User: I have a 115-residue nanobody designed against a helix-turn-helix type 11 domain-containing protein from Ligilactobacillus agilis.

Target: MEEEFITILPATVRYNRDLKPNEKVLYSELLIKSYPLGYCEINNRELATSFHVTRQSISGWLSDLVRAGYIEIKVKITDPKLGRIERKIYPLVSAETRQALSKLYAEG

Starting nanobody: QLQLVESGGGLVQAGGSMRLSCAASRNIGNYVMGWHRQAPGKQRELVAKIYDDQIGAADSVKGRFTISRDNTKNTVYLQMNSLKVEDTAVYYCAAYDIADDRDYWGQGTQVTVSS

Predicted complex (target, then binder):
């Protein structure tokens, strides 16, 4: 896991007073985890470990980010006979943010 | 705090039909709803799942079982047709909370198919 890799926190999230500070940090983590594909498949257990919090905290923060329109969580049933569900987390990003992530990734 | 209550199980003749219902205590739109079953001496297995307009079903029940939902009643259904003795099992309603990344289970309802 590249937890020490540099990421960004865009102003549209940073200044949103309706988000908890850790929800903003979670958003920025999802940004870098999702580059360059635009999504990540990290599960709540992994996030809870990385943030040193409970799964319930991660669940609540993700739900708040979805409600605020900063991420989408999409599910696909890919192998019904095995019961597999693909969960993908899509941070919603501006073109400016995507460009900044591209530069950051290329320099790392 | 999601609660799932199954109903509709019982005894049915082979070749017959039965409809299971699963009432949820909350809006089901943010869950992948499904049915699993466990026959005596076997591991629990997927029967069918539904999310939005996506449906999946185990090969052993394709063409015979149909999963559906009514979001206004917070209820998921399993229509089981052409029942076979091997369909005998405890059927469990399940809900996967997409944001919570966690499964919730009902207590199960017995379905017994007699020859």
């Amino acid at each position: 896991m590249e937890e020490e890799f540099i990421t960004i926190l865009p102003a549209t999230v940073r200044y949103n007073r309706d988000l908890k500070p850790n929800e903003k940090v979670l958003y920025s983590e999802l940004l870098i985890k999702s580059y360059p594909l635009g999504y990540c498949e990290i599960n709540n257990r992994e996030l809870a470990t990385s943030f040193h919090v409970t799964r319930q905290s991660i669940s609540g923060w993700l739900s708040d980010l979805v409600r605020a329109g900063y991420i989408e969580i999409k599910v696909k049933i890919t192998d019904p006979k095995l019961g597999r569900i693909e969960r993908k987390i899509y941070p919603l990003v501006s073109a400016e943010t995507r460009q900044a992530l591209s530069k950051l990734y290329a320099e790392g | 705090q999601l609660q799932l209550v199954e109903s509709g199980g019982g005894l049915v003749q082979a070749g017959g039909s039965m409809r299971l219902s699963c009432a949820a205590s909350r809006n089901i739109g943010n869950y992948v709803m499904g049915w699993h079953r466990q026959a005596p001496g076997k591991q629990r297995e997927l029967v069918a799942k539904i999310y939005d307009d996506q449906i999946g079903a185990a090969d052993s029940v394709k063409g015979r079982f149909t999963i559906s939902r009514d979001n206004t009643k917070n209820t998921v259904y399993l229509q089981m047709n052409s029942l076979k003795v091997e369909d005998t099992a405890v059927y469990y309603c399940a809900a996967y909370d997409i944001a919570d990344d966690r499964d919730y289970w009902g207590q199960g309802t017995q379905v017994t198919v007699s020859s």

How does it sit on the target?

Expert: All structures and binding outcomes here are predicted rather than measured. Numbering is sequential along each chain, not an antibody scheme.

In CDR3, Ile98 rests against the target's strand residues Ile73 and Val75, while Ala99, Asp100 and Asp101 all hydrogen-bond with target Asn44. In CDR2, Gln54 bonds to the target backbone at Val75 and Ile77, Lys49 does so at Gly83, and Tyr51 lies against target Val75. Framework residues Leu46 and Asp59 meet the target loop containing Pro80 and Lys81.

User: With that as the baseline, what does A57Y+A58G do?

Expert: The pair is predicted to boost binding and becomes the baseline. Both CDR2 positions only graze the target's Pro80 and Lys81 region, before and after, so the contacts don't explain the gain. An aromatic ring arrives together with a more flexible backbone, and neither change can take the credit alone.

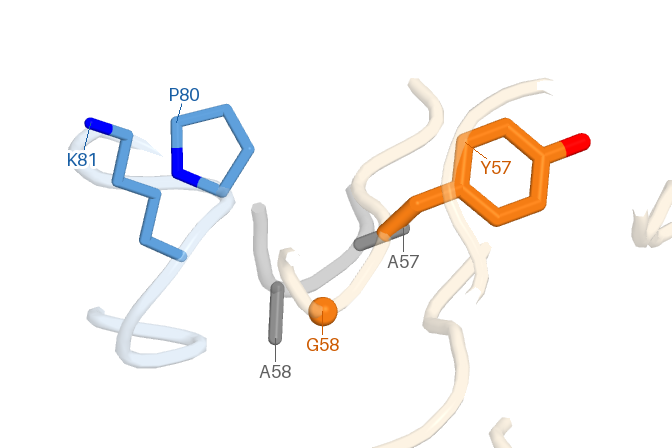
A57Y+A58G beside target Pro80 and Lys81, with old side chains in gray, new ones in orange and target residues in blue. Each close-up shows one of several predicted models, with close polar atoms joined by dashes; the description keeps to bonds found in a majority of the models.

User: What about G56A next door?

Expert: That is computed to be favorable, and it is carried forward. The binder's Gly56 hardly reaches target Pro80, whereas alanine settles against it. A methyl group on the nonpolar proline ring plausibly supplies the gain, even though binder Val32 loses a contact with target Val75.

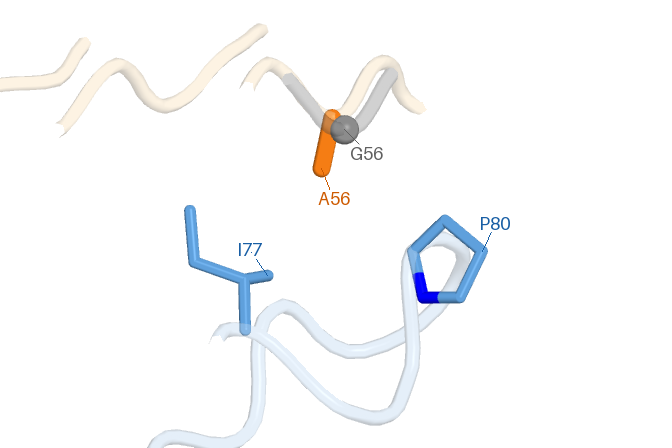
G56A with target Ile77 and Pro80.

User: And A99I, in CDR3?

Expert: Predicted affinity is higher, so this mutant is the new baseline. Ile99 keeps alanine's backbone hydrogen bond to target Asn44, adds one to Arg87, and reaches Leu62 and Ser63 on a target helix. The larger hydrophobic side chain probably fills space that alanine leaves open. Elsewhere, binder Val32 regains target Val75, while binder Asp100 sits less snugly on target Ser59.

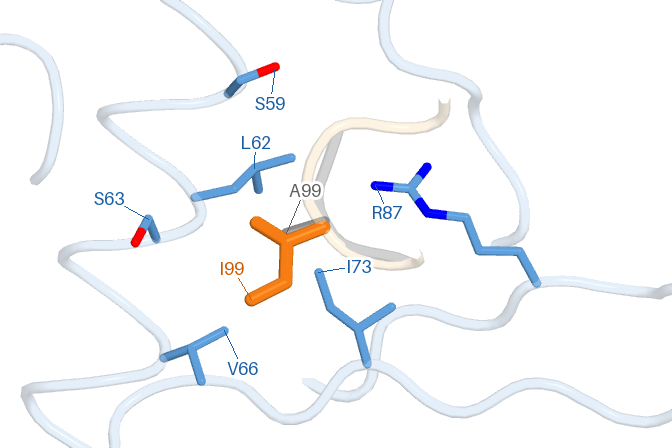
A99I among target Ser59, Leu62, Ser63, Val66, Ile73 and Arg87.

User: How does Y51K compare?

Expert: Predicted binding is essentially unchanged, and the baseline keeps Tyr51. Either residue at this CDR2 position leans on target Val75, which suggests that the hydrocarbon stretch of lysine can stand in for the ring.

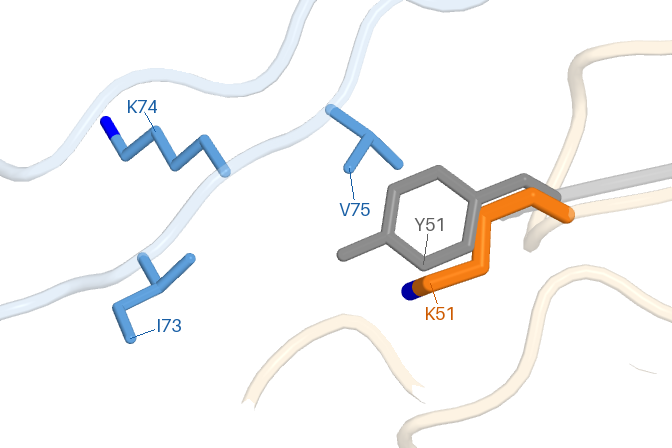
Y51K beside target Ile73, Lys74 and Val75.

User: What happens on reversing a charge with D100R?

Expert: The modelled interaction is about as strong as before, so Asp100 stays. Arginine retains the backbone bond to target Asn44. Where aspartate hydrogen-bonds to target Ser59, arginine bonds through its backbone and lies against the serine. The sign of the charge seems to matter little here.

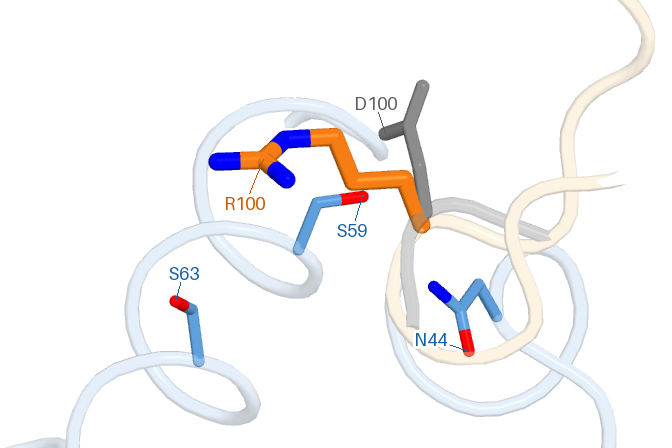
D100R with target Asn44, Ser59 and Ser63.

User: And D101Y, at the neighboring aspartate?

Expert: That brings a large predicted loss and is not kept. In the baseline, binder Asp101 forms a salt bridge with target Arg87, bonds to the backbone of target Asn44, and uses its own backbone to bond with target Arg55. Tyrosine still touches Asn44 and Arg87 and hydrogen-bonds to the latter, but the salt bridge and both original bonds disappear. A neutral ring apparently cannot replace a compact carboxylate beside this arginine.

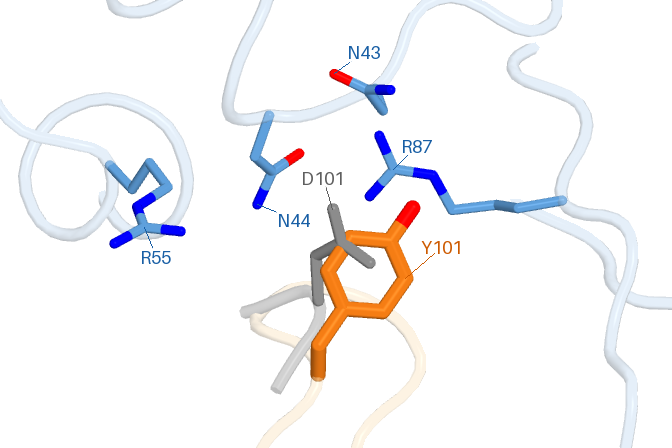
D101Y among target Asn43, Asn44, Arg55 and Arg87.

User: What about a small polar residue there, D101S?

Expert: It is predicted to diminish binding, though less than tyrosine does, and Asp101 remains. Serine only brushes target Asn44, Arg55 and Arg87, making none of aspartate's bonds. Since a small residue also falls short, bulk is unlikely to be the whole problem: the charge and hydrogen bonds probably count in themselves.

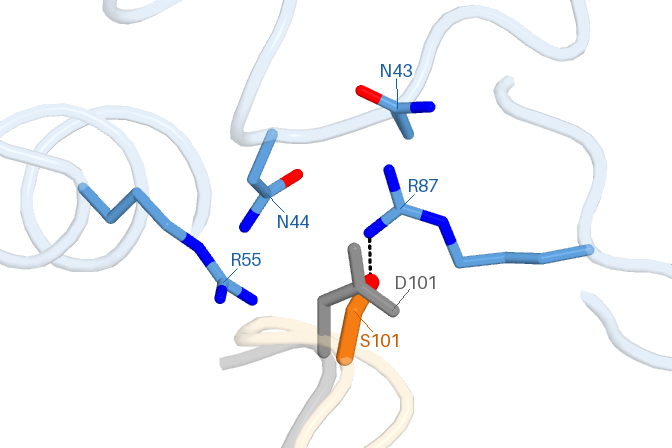
D101S with target Asn43, Asn44, Arg55 and Arg87.

User: How does D100P fare?

Expert: It is computed to be strongly unfavorable, so the baseline stands. Proline gives up aspartate's bonds to target Asn44 and Ser59, and binder Asp101 loses its bonds to target Asn44 and Arg55 too. Proline has no backbone NH and restricts how the chain turns, so it likely distorts this stretch of CDR3.

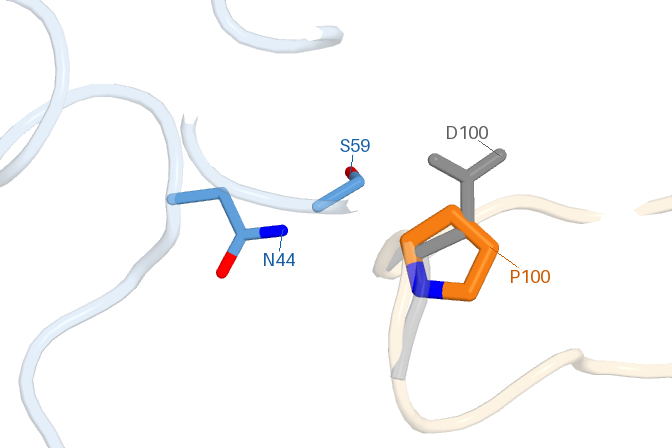
D100P beside target Asn44 and Ser59.

User: Back in CDR2, what does Q54W do?

Expert: The modelled interaction gets weaker, and Gln54 is retained. Its amide hydrogen-bonds to the target backbone at Val75 and Ile77, whereas tryptophan simply lies across target Lys76 and Ile77. This strand seems better served by a side chain that can both donate and accept hydrogen bonds than by a broad ring.

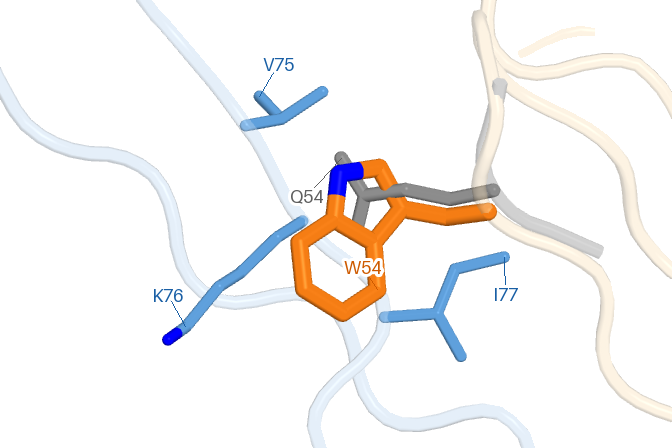
Q54W against target Val75, Lys76 and Ile77.

User: And the double mutant I98W+D100W?

Expert: Predicted affinity is far lower, and neither change is kept. Trp98 makes the same kinds of contact as isoleucine with target Ile73, Val75 and Arg87. Trp100 trades the bonds to target Asn44 and Ser59 for contact with Ser59 and Gly60. Between them, binder Ile99 loses target Leu62 and its bond to Arg87. The two large rings may crowd the loop, but their effects can't be separated.

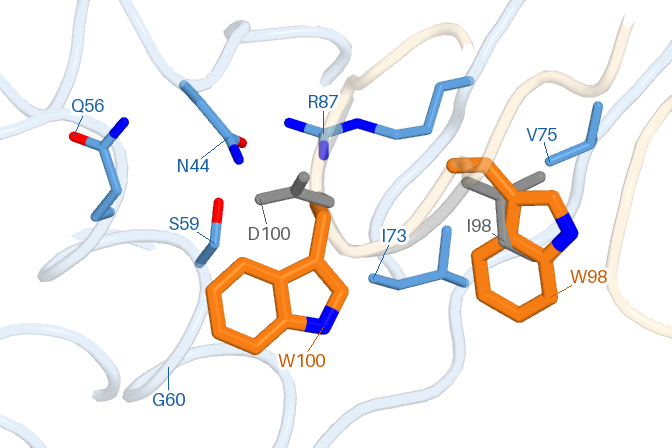
I98W+D100W with target Asn44, Gln56, Ser59, Gly60, Ile73, Val75 and Arg87.

User: What comes of Q54E+D101W?

Expert: A large predicted loss, which leaves the baseline as it is. Glu54 touches target Lys76 and Ile77 without glutamine's bonds to the strand, perhaps because a carboxylate has no hydrogen to donate. Trp101 merely rests on target Arg87, with no salt bridge, and binder Asp100 loses its bond to target Asn44. Both polar anchors are disrupted, so either change could contribute.

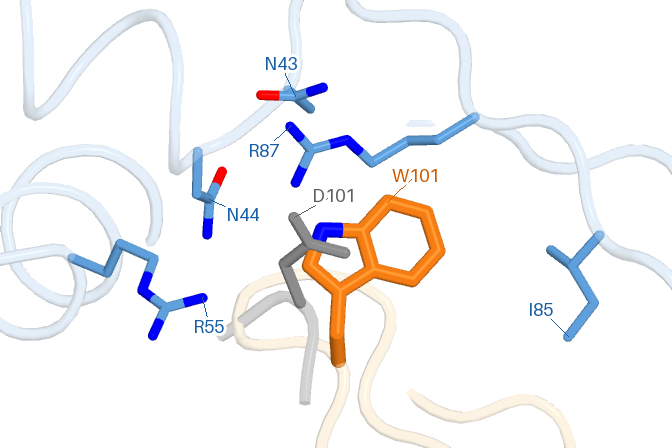
D101W among target Asn43, Asn44, Arg55, Ile85 and Arg87.

User: How about G58K?

Expert: It is computed to be neutral, and Gly58 stays. Glycine skims target Lys81 and lysine skims Pro80. This CDR2 position lies at the rim of the interface, where a long charged side chain presumably has room but little to grip.

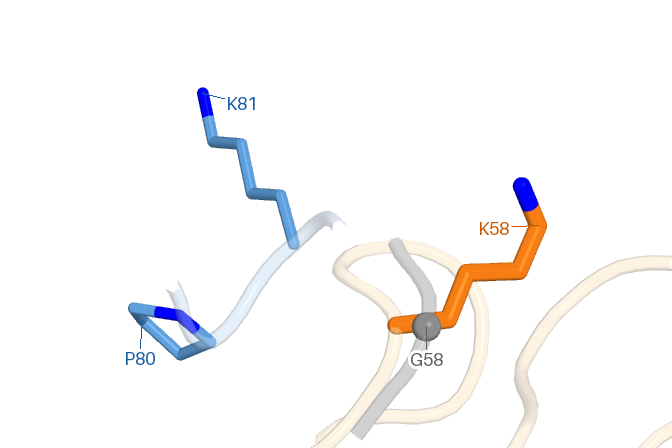
G58K near target Pro80 and Lys81.

User: What is the result for I55L+D100G?

Expert: Predicted affinity holds roughly level, so the pair is not adopted. Like isoleucine, Leu55 in CDR2 makes only glancing contact near target Ile77. Gly100 drops the bond to target Ser59 but preserves the backbone bond to Asn44. Some other contacts slip, including binder Ile98 with target Ile73. Unless leucine is compensating, the side chain at binder position 100 looks dispensable.

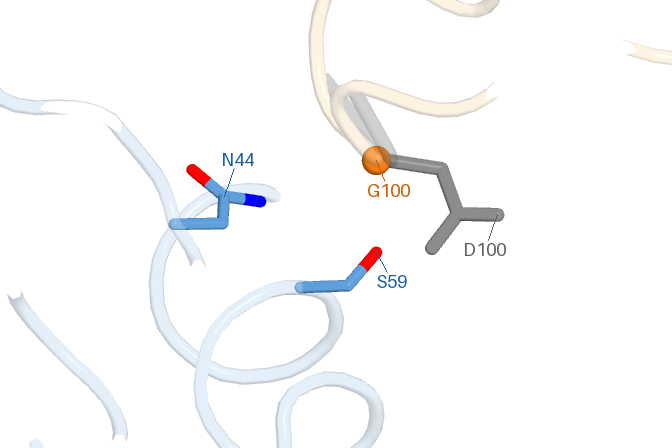
D100G beside target Asn44 and Ser59.

User: And I99G+D100G?

Expert: This mutant is predicted to diminish binding sharply and is set aside. It cannot be placed reliably on the target, so there are no new contacts to read. Because D100G is tolerated alongside I55L, suspicion falls on removing the Ile99 side chain from target Leu62 and Ser63, or on adjacent glycines making CDR3 too floppy.

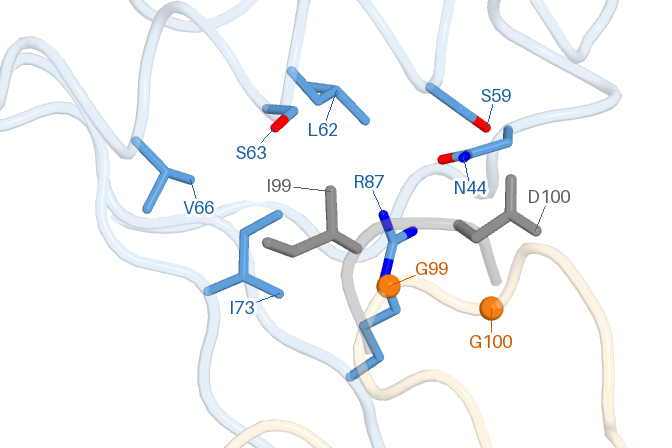
I99G+D100G laid onto the baseline's pose, with target Asn44, Ser59, Leu62, Ser63, Val66, Ile73 and Arg87.

User: What does K49F do?

Expert: It is computed to be unfavorable, and Lys49 stays in CDR2. Lysine both touches target Gly83 and hydrogen-bonds to its backbone. Phenylalanine contacts target Gly83 and Ile77 but cannot make that bond, and binder Leu46 comes away from target Leu82. The added nonpolar contact apparently does not repay those losses.

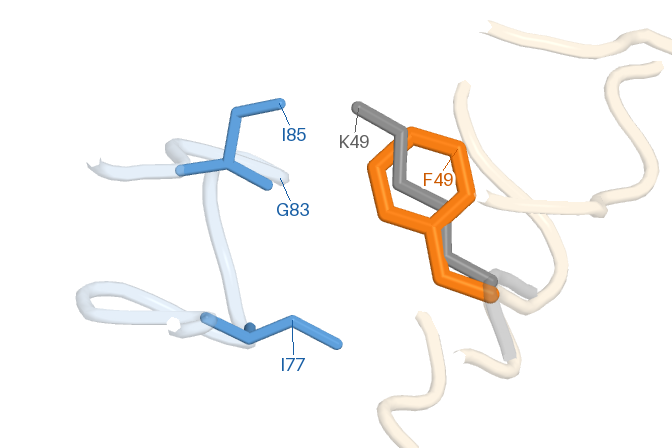
K49F with target Ile77, Gly83 and Ile85.

User: And swapping aromatics with Y57W?

Expert: There is no appreciable predicted gain or loss, so Tyr57 remains. In the current baseline it shares a backbone-to-backbone hydrogen bond with target Pro80, while tryptophan only grazes Pro80 and Lys81. That bond may therefore contribute little.

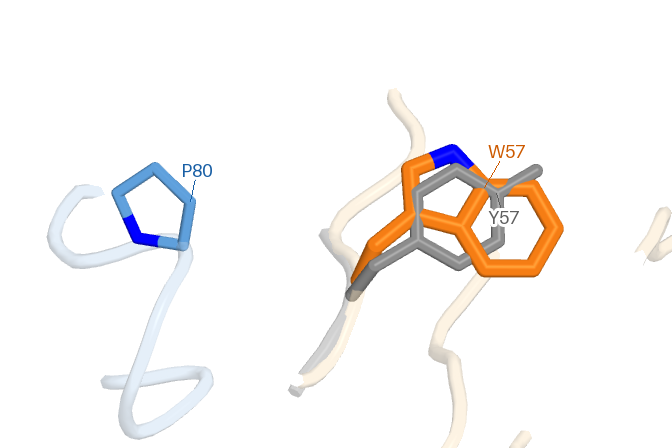
Y57W beside target Pro80.

User: Which design comes out best overall?

Expert: The one carrying G56A+A57Y+A58G+A99I. Its predicted binding is far stronger than the starting design's, and its interface is modelled with confidence.

Its sequence is: QLQLVESGGGLVQAGGSMRLSCAASRNIGNYVMGWHRQAPGKQRELVAKIYDDQIAYGDSVKGRFTISRDNTKNTVYLQMNSLKVEDTAVYYCAAYDIIDDRDYWGQGTQVTVSS

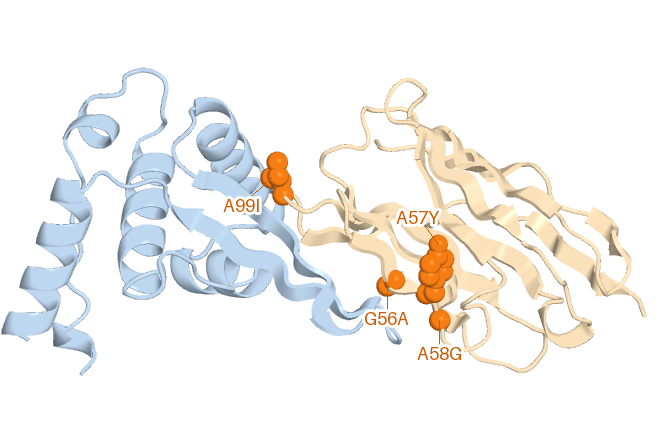
The whole final complex, with the target in pale blue, the binder in pale orange and side chains that differ from the start as orange spheres.

User: So what does this target want from a binder?

Expert: The predictions favor a CDR3 that combines hydrophobic contact with a polar anchor: Ile98 against target Ile73 and Val75, Ile99 against Leu62 and Ser63, and a compact acid, Asp101, engaging target Arg87 and Asn44. Binder position 100 seems to need mainly a backbone able to bond with that asparagine.

In CDR2, they favor side chains that hydrogen-bond to the target backbone, Lys49 and Gln54, and a small nonpolar Ala56 on target Pro80. The binder's Tyr57 and Gly58 are favorable as a pair, although each tolerates a substitution, as does Tyr51.

They argue against aromatic replacements for the binder's polar residues at 49, 54 and 101, and against giving up the acid at 101 even for serine. Proline at 100, paired tryptophans at 98 and 100, and paired glycines at 99 and 100 all bring large predicted losses.